The target is the bacterial thiamine biosynthesis protein ThiS.

Target sequence: MDNRRRIMNITLNGKEKEIAENTSVENLVNELKLKDTPIVAEISGKIIKPENYSSAILEEGNIVELIRFVGGG

Starting antibody Fv, numbered sequentially along each chain: VH: EVQLQQSGPELVKPGASVKMSCKASGYTFTRHAMHWVKQKPGQGLEWIGFIFPYNGDTKYNEKFKGKATLTSDKSSSTAYMELSSLTSKDSAVYYCARGNTGDIKGFYWGQGTTLTVSS VL: DVLMTQTPLSLPVSLGDQASISCRSSQSQLQSIGLNDLEWYLQKPGQSPKLLIYKISDRLSGVPDRFSGSGSGTDFTLKISRVEAEDLGVYYCFQAHPGQNTFGGGTKLEIK

Structure prediction before any mutation:
């Protein structure tokens, strides 16, 4: 039983979301089917560059904002 | 089950500050964001911001940056909002509201705190 | 900034009428992420708001089936098929967005 990942709470784009312990930004982006979408990812005011998505591990209480680039209008 | 008990009404002078409280029960206080909402008499709801008590992180509506300060105390399961440099435009009912997780969204609301700023 | 526009501002009805309330979001990209669904709240006089509808169309347990929500993209509607006295009050739509959460301006459902 100790090998089960704990569930953590974050906010994602202003709404609470449950995620597993040790979830990376890359995991989150893939879960949301955004891996091929140009986005800006921000954790608690800090921008996370795409090359760092896999190493950026989320923690309880993180404020996560994913902002999709939208063309033209 | 979830209950948010807000502090009582406040009557304050312009230029002062006020700190109101929201005591939570019926859930793990640190596991959920606490939101604050303003409602002027006869007007709509205006989102102020939230605090995540686990780590103290906050997010504010740009309109309320510099006006509202959100804090919390884990040991008493209480969230606080301080409003500074009060004017008559700050007279309103202020709600605390807990966010939800999972498929069901929305808020659990406190009863509101009435603030009157009078000269 | 995201703007949530509700119409009408006031909706006078007779009991038993159908009522329809519209909510329009100025930005749809947040719904395409799947994290910003549309909620409807009712605030009765002297009370805190209460949730009626979440995820655009799902009724909270205990909400009568005469309430229905619909819409997609930027345009959303709440319908009440047969208005009862307990339905009177102010209705708000709500959406979460990066950097801010936004309520609509409200629609007062009242007896004409």
């Amino acid at each position: 039983m100790d090998n089960r990942r704990r569930i953590m709470n974050i906010t994602l784009n202003g709404k609470e979301k449950e995620i597993a312990e040790n979830t990376s930004v890359e995991n989150l982006v893939n879960e949301l089917k955004l891996k091929d979408t140009p986005i800006v990812a921000e954790i608690s005011g800090k921008i996370i560059k795409p090359e760092n998505y896999s190493s950026a591990i989320l923690e309880e209480g993180n404020i996560v904002e994913l902002i999709r680039f939208v063309g033209g209008g | 089950e979830v209950q948010l008990q807000q502090s009582g009404p406040e009557l304050v002078k312009p230029g002062a500050s006020v700190k109101m409280s929201c005591k939570a029960s019926g859930y793990t206080f640190t596991r959920h964001a606490m939101h604050w909402v303003k409602q002027k008499p006869g007007q709509g709801l205006e989102w102020i911001g939230f605090i995540f008590p686990y780590n103290g992180d906050t997010k504010y509506n740009e309109k309320f940056k510099g006006k509202a300060t959100l804090t919390s105390d884990k040991s008493s399961s209480t969230a606080y909002m301080e409003l500074s440099s009060l004017t008559s435009k700050d007279s309103a009912v202020y709600y605390c509201a807990r966010g939800n997780t999972g498929d069901i969204k929305g808020f659990y609301w406190g009863q509101g705190t009435t603030l009157t700023v009078s000269s | 900034d995201v703007l949530m526009t509700q119409t009408p501002l006031s909706l006078p009805v007779s009991l038993g009428d159908q009522a329809s309330i519209s909510c329009r979001s100025s930005q749809s990209q947040l719904q395409s992420i799947g994290l910003n669904d549309l909620e409807w709240y009712l605030q009765k006089p002297g009370q805190s708001p209460k949730l009626l509808i979440y995820k655009i169309s799902d009724r909270l347990s205990g909400v009568p089936d005469r309430f229905s929500g619909s819409g997609s993209g930027t345009d959303f509607t709440l319908k009440i098929s047969r208005v009862e006295a307990e339905d009177l009050g102010v209705y708000y739509c709500f959406q979460a967005h990066p950097g801010q959460n936004t309520f609509g301006g409200g629609t007062k459902l009242e007896i004409k």

All structures and binding changes here are computational predictions, not experimental observations.

## Step 1: VL 32 and 33

Would VL S32→K + I33→P be considered an affinity-maturing change?

Prediction: No, it erodes affinity sharply. In the starting design, our first reference, VL S32 hydrogen-bonds to target R68, while VL I33 grazes target N13, L32, L34 and L66. The variant has no reliable pose. Lysine may repel R68, or proline may distort CDR-L1.

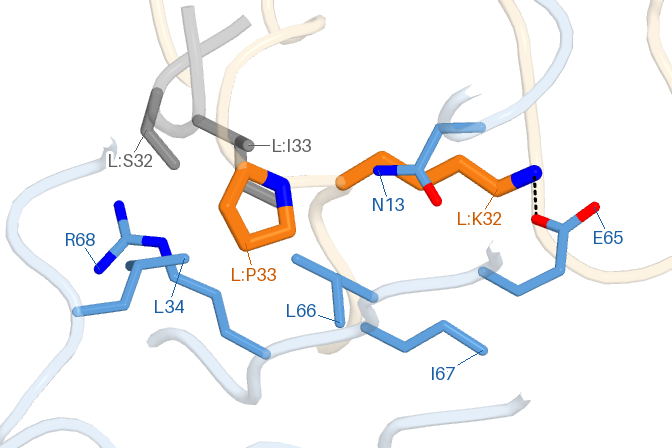
VL S32→K + I33→P near target L34, L66 and R68, with old side chains gray, new ones orange and target residues blue. Throughout, dashed lines are the polar contacts of just the one model drawn; the description keeps to bonds found in a majority of the models.

## Step 2: VH 57 and 102

Might the VH D57→N + G102→Y variant be expected to bind more poorly?

Prediction: No; it should bind better. In CDR-H2, N57 keeps the aspartate's hydrogen bond to target S44 and packing against I63, and adds a bond to the G61 backbone. In CDR-H3, Y102 replaces a glycine that had no lasting contact. It lies against target L12, K15 and K17 and hydrogen-bonds to the L12 and E16 backbones. Either change could supply the gain, and both enter the reference.

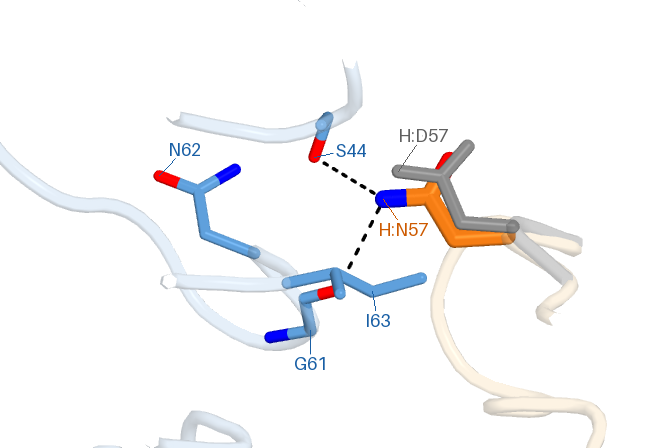
VH D57→N with target S44, G61 and I63.

## Step 3: VH 58

Compared with the reference, does VH T58→D improve binding?

Prediction: No, binding declines steeply, and the variant cannot be placed with confidence. This CDR-H2 threonine only brushes target I63, so its contacts do not explain the loss.

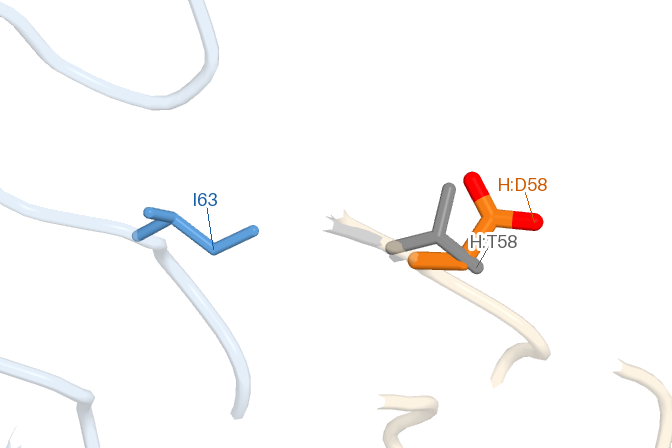
VH T58→D near target I63, overlaid on the reference pose.

## Step 4: VH 30 and 33

Would VH T30→E + A33→K count as affinity maturation?

Prediction: No, affinity drops heavily, with no dependable pose. In CDR-H1, T30 skims target E60 and the A33 backbone hydrogen-bonds to target E16. Glutamate could repel E60, or lysine could be too bulky for the alanine's place.

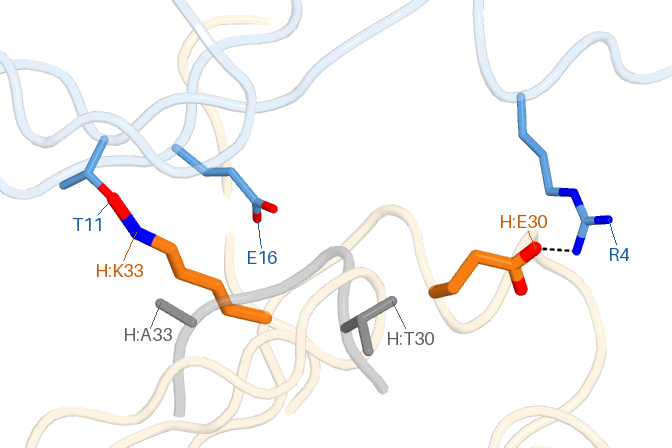
VH T30→E + A33→K with target R4, T11 and E16.

## Step 5: VH 100 and VL 37

Should we expect poorer binding from VH N100→Y + VL D37→G?

Prediction: Yes, much poorer, and the binding mode becomes uncertain. In the reference, VH N100 rests against target K15 and shares a backbone hydrogen bond with E16, while VL D37 forms a salt bridge with K15. Glycine cannot supply that charge, though the tyrosine may also disturb the site.

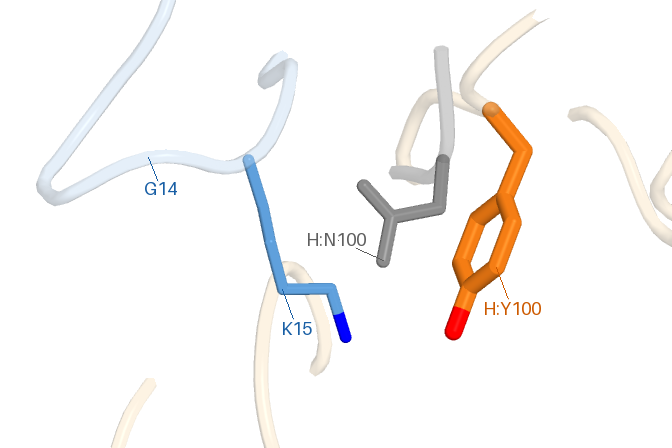
VH N100→Y near target G14 and K15, overlaid on the reference pose.

## Step 6: VH 52

Does the VH F52→R version bind better than the reference?

Prediction: Yes, binding improves. The CDR-H2 phenylalanine lies against target N9, I10, T11, E60 and G61. Arginine still packs there, against I10, G61 and I63, but also hydrogen-bonds to T11 and the N9 backbone and forms a salt bridge with E60. Its long stem and charged tip seem to suit this partly polar surface, outweighing backbone bonds lost by VH N55 and N57. R52 joins the reference.

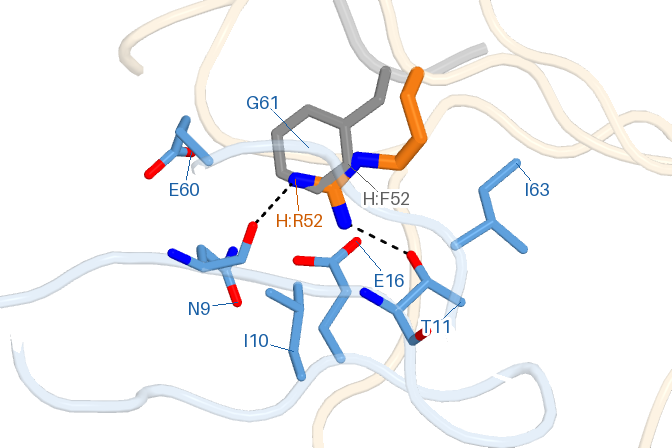
VH F52→R with target N9, T11, E60 and I63.

## Step 7: VH 52 and 55

Would VH R52→L + N55→Y mature affinity?

Prediction: No, it erodes affinity severely, leaving no convincing pose. Leucine cannot make the arginine's hydrogen bonds or its bridge to target E60. Tyrosine displaces an asparagine bonded to the target G61 backbone. Either substitution could be responsible.

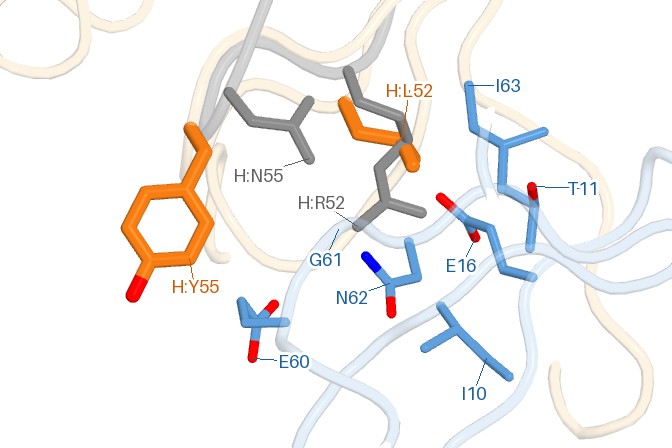
VH R52→L + N55→Y with target T11, E60 and G61.

## Step 8: VH 52

Might VH R52→N alone weaken binding?

Prediction: Yes, far weaker binding is expected. Asparagine only grazes target G61, giving up the arginine's network, and VH N57 loses its bond to target S44. New CDR-H3 contacts with target E18 do not compensate. Since phenylalanine and arginine both reach target N9 through T11, this position probably needs size, and polarity alone is insufficient.

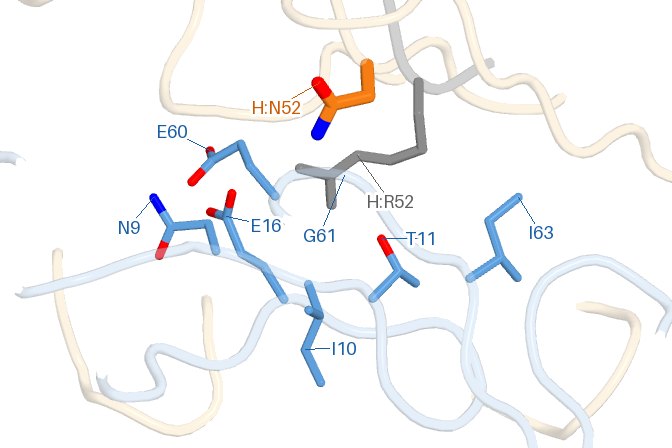
VH R52→N with target N9, T11, E60 and G61.

## Step 9: VH 50 and 102

Is binding improved in the VH F50→T + Y102→E version?

Prediction: No, it declines greatly. VH F50 covers target T11 and I63, and VH Y102 spans target L12 and K15 through K17. Neither replacement holds a lasting contact, despite the lysines that might attract glutamate. Lost aromatic packing is a plausible cause, but its share at each site is unknown.

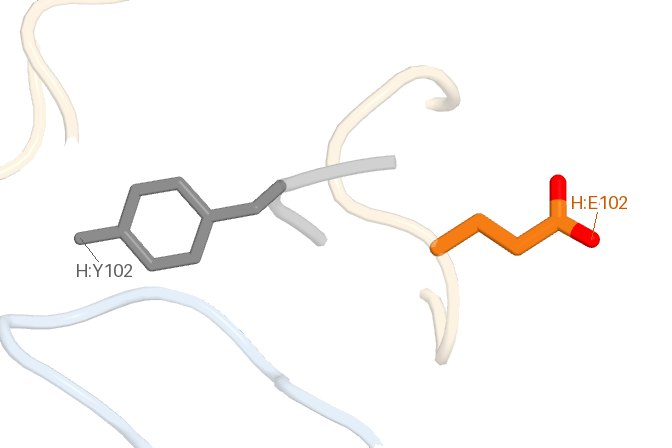
VH Y102→E, with the reference overlaid on the new pose and no target residue near enough to draw.

## Step 10: VH 31

Would VH R31→Y be an affinity-maturing change?

Prediction: No, affinity falls sharply, and no trustworthy pose emerges. This CDR-H1 arginine forms a salt bridge with target E60, hydrogen-bonds to the I7 backbone and uses its own backbone to bond N9. Tyrosine could in principle keep that last bond, so the missing charge and flexible reach are the likelier problem.

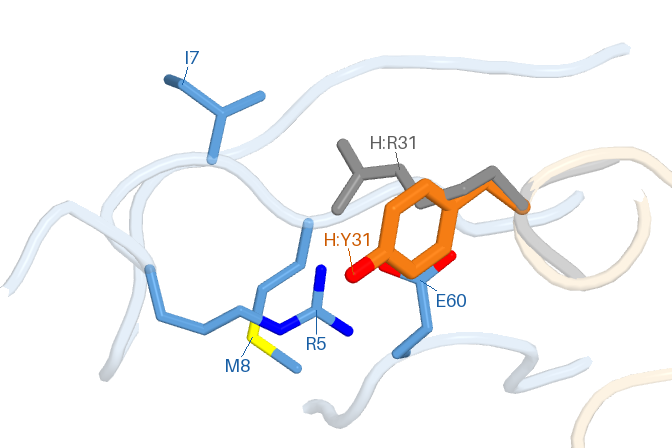
VH R31→Y near target I7 and E60, overlaid on the reference pose.

## Step 11: VL 30 and 99

Might VL L30→Y + G99→E bind the target more poorly?

Prediction: Yes, much more poorly. Whereas VL L30 hardly reaches target R68, tyrosine hydrogen-bonds to E65 and packs against I67. However, VL E99 loses the glycine's backbone bond to E65, and VL P98 leaves I67. Glutamate may be repelled by E65, or the tyrosine may push CDR-L3 aside.

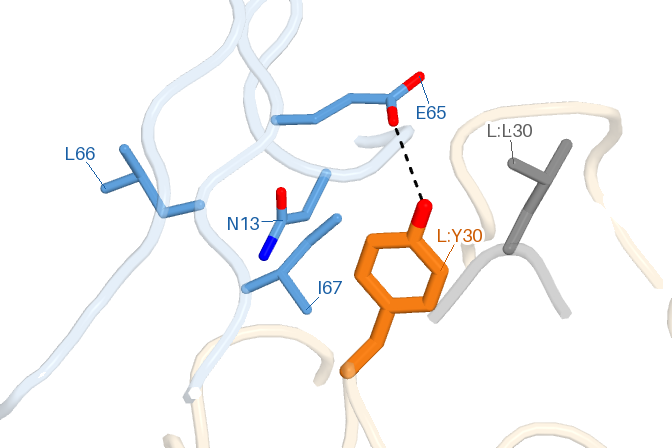
VL L30→Y with target E65 and I67, the reference overlaid on the new pose.

## Step 12: VL 33

Against the reference, does VL I33→V improve binding?

Prediction: No, binding is on a par. Valine preserves the isoleucine's packing against target L34 and L66 and also meets R68, while VL L35 gains contact with target L32. This hydrophobic patch apparently accepts either branched side chain. The reference keeps I33.

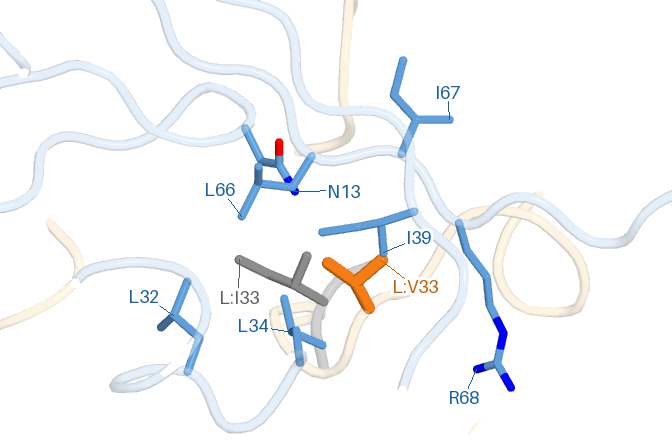
VL I33→V with target L34, L66 and R68.

## Step 13: VH 99 and 105

Would VH G99→L + K105→P be considered affinity-maturing?

Prediction: Yes, it matures affinity. VH G99 only skims target E16, and neither K105 nor the two new residues contact the target steadily. Elsewhere, VH D103 gains a hydrogen bond to the target E18 backbone and CDR-H2 gains packing against G61 and I63, while VH N100 loses its bond to E16. Direct contacts do not explain the gain; replacing flexible glycine and adding proline may brace CDR-H3. Both changes are carried forward.

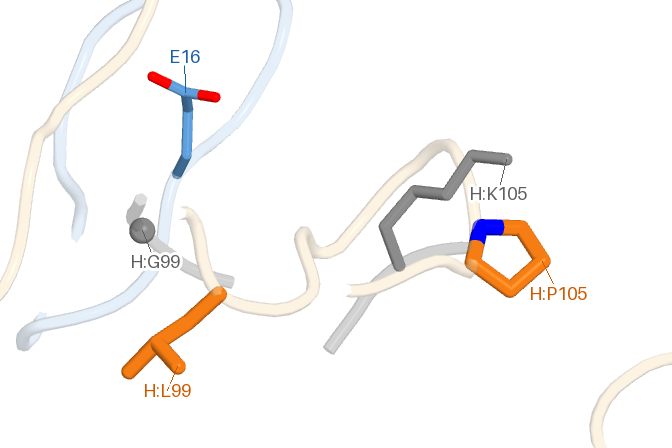
VH G99→L + K105→P with target E16.

## Step 14: VL 37

Is VL D37→S expected to bind more poorly?

Prediction: Yes, far more poorly. The CDR-L1 aspartate's salt bridge with target K15 gives way to a glancing contact, and VH Y102 loses packing against target E16. This single change points to a need for negative charge here, consistent with step 5.

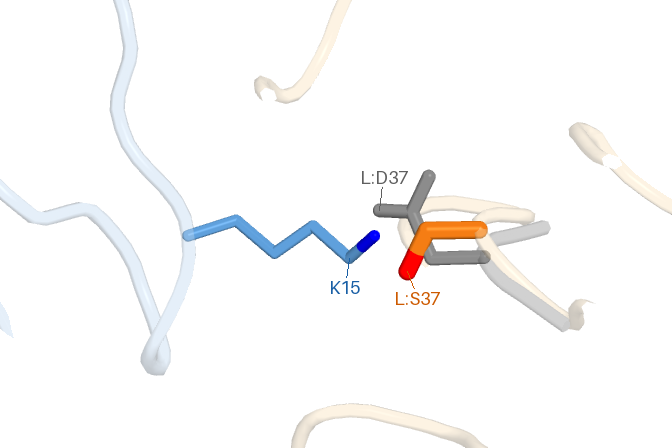
VL D37→S with target K15.

## Step 15: VH 102 and VL 97

Does VH Y102→A + VL H97→F improve on the reference?

Prediction: No, binding declines markedly. VH A102 retains the backbone bond with target E16 but loses the tyrosine's packing and its bond to L12. In CDR-L3, F97 lacks the histidine's backbone bond with target N13, and VL N101 lets go of target G14. Losing the tyrosine ring may be costly, but both chains lose contacts.

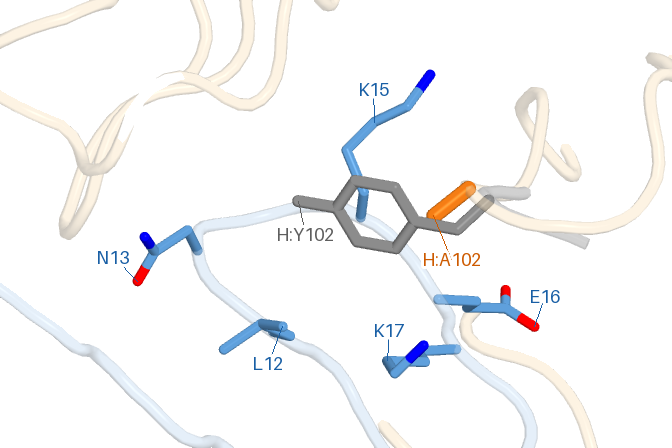
VH Y102→A with target L12, K15, E16 and K17.

## Step 16: VH 33

Would VH A33→Y mature affinity?

Prediction: No, it erodes affinity badly. Tyrosine keeps the alanine's backbone bond to target E16, packs against that residue and adds hydrogen bonds to T11 and the I10 backbone. Yet VH H32 loses its bond to E16, and VH R31 trades target I7 and E60 for a salt bridge with E18. The bulky ring appears to dislodge its CDR-H1 neighbors, and crowding would also fit step 4.

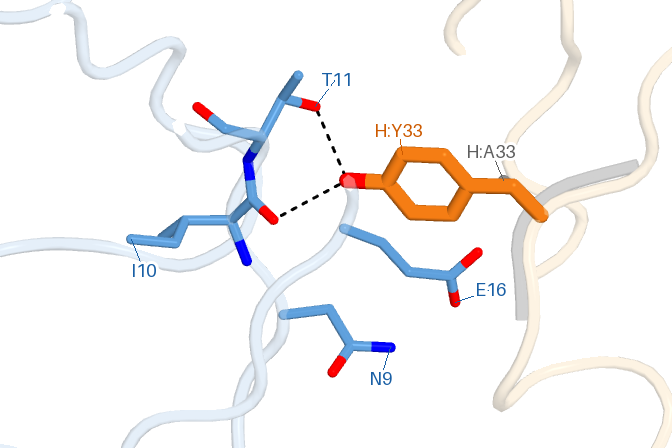
VH A33→Y with target I10, T11 and E16, the reference overlaid on the new pose.

## Step 17: VL 97

Might VL H97→I give poorer binding?

Prediction: No; binding should be similar. Isoleucine only brushes target N13, losing the histidine's backbone bond, and VL A96 and VH K59 each shed some packing. That bond therefore seems dispensable, which makes the VH tyrosine a stronger suspect in step 15, although phenylalanine is never tested alone. The reference keeps H97.

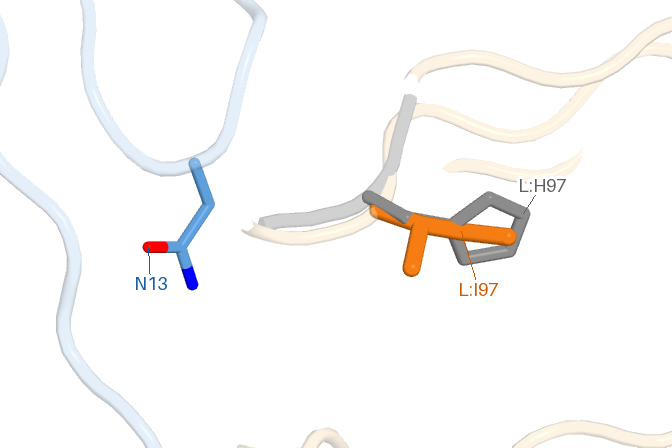
VL H97→I with target N13.

## What ThiS asks of a binder

The best design comes from step 13 and carries VH F52→R + D57→N + G99→L + G102→Y + K105→P, with VL unchanged. It has a confidently modeled interface and is predicted to bind far better than the start.

Final sequence: VH: EVQLQQSGPELVKPGASVKMSCKASGYTFTRHAMHWVKQKPGQGLEWIGFIRPYNGNTKYNEKFKGKATLTSDKSSSTAYMELSSLTSKDSAVYYCARLNTYDIPGFYWGQGTTLTVSS VL: DVLMTQTPLSLPVSLGDQASISCRSSQSQLQSIGLNDLEWYLQKPGQSPKLLIYKISDRLSGVPDRFSGSGSGTDFTLKISRVEAEDLGVYYCFQAHPGQNTFGGGTKLEIK

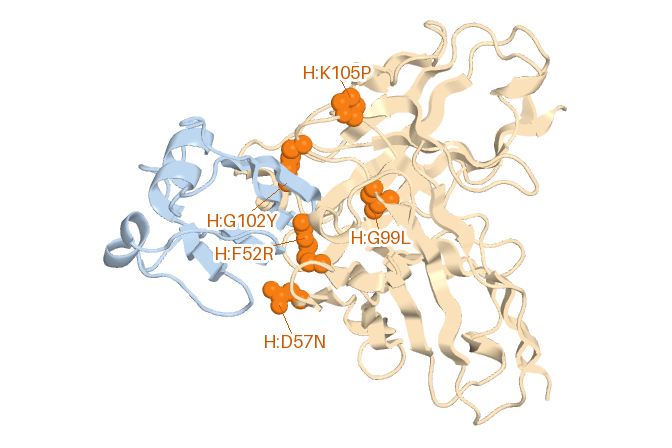
The final complex, with the target pale blue, the binder pale orange and side chains that differ from the start as orange spheres.

The predictions favor charge pairing at two sites. Target E60 calls for long, positive side chains at VH 31 and 52, with R52 also reaching target E16 in the final model. Target K15 calls for acidic partners, VL D37 alongside E39. Between these anchors, the favored design has aromatic rings at VH 50, over target T11 and I63, and at VH 102, over target L12 and K15 through K17, though neither is tested alone. VH 33 should stay small, and VL 33 accepts isoleucine or valine against target L34 and L66. VH N57 and the L99 and P105 pair are worth keeping, with their individual contributions unresolved.

The predictions argue against removing the anchoring charges, shortening VH 52, enlarging VH 33 or placing aspartate at VH 58. A new side chain's extra contacts are no guarantee of progress when its neighbors lose theirs.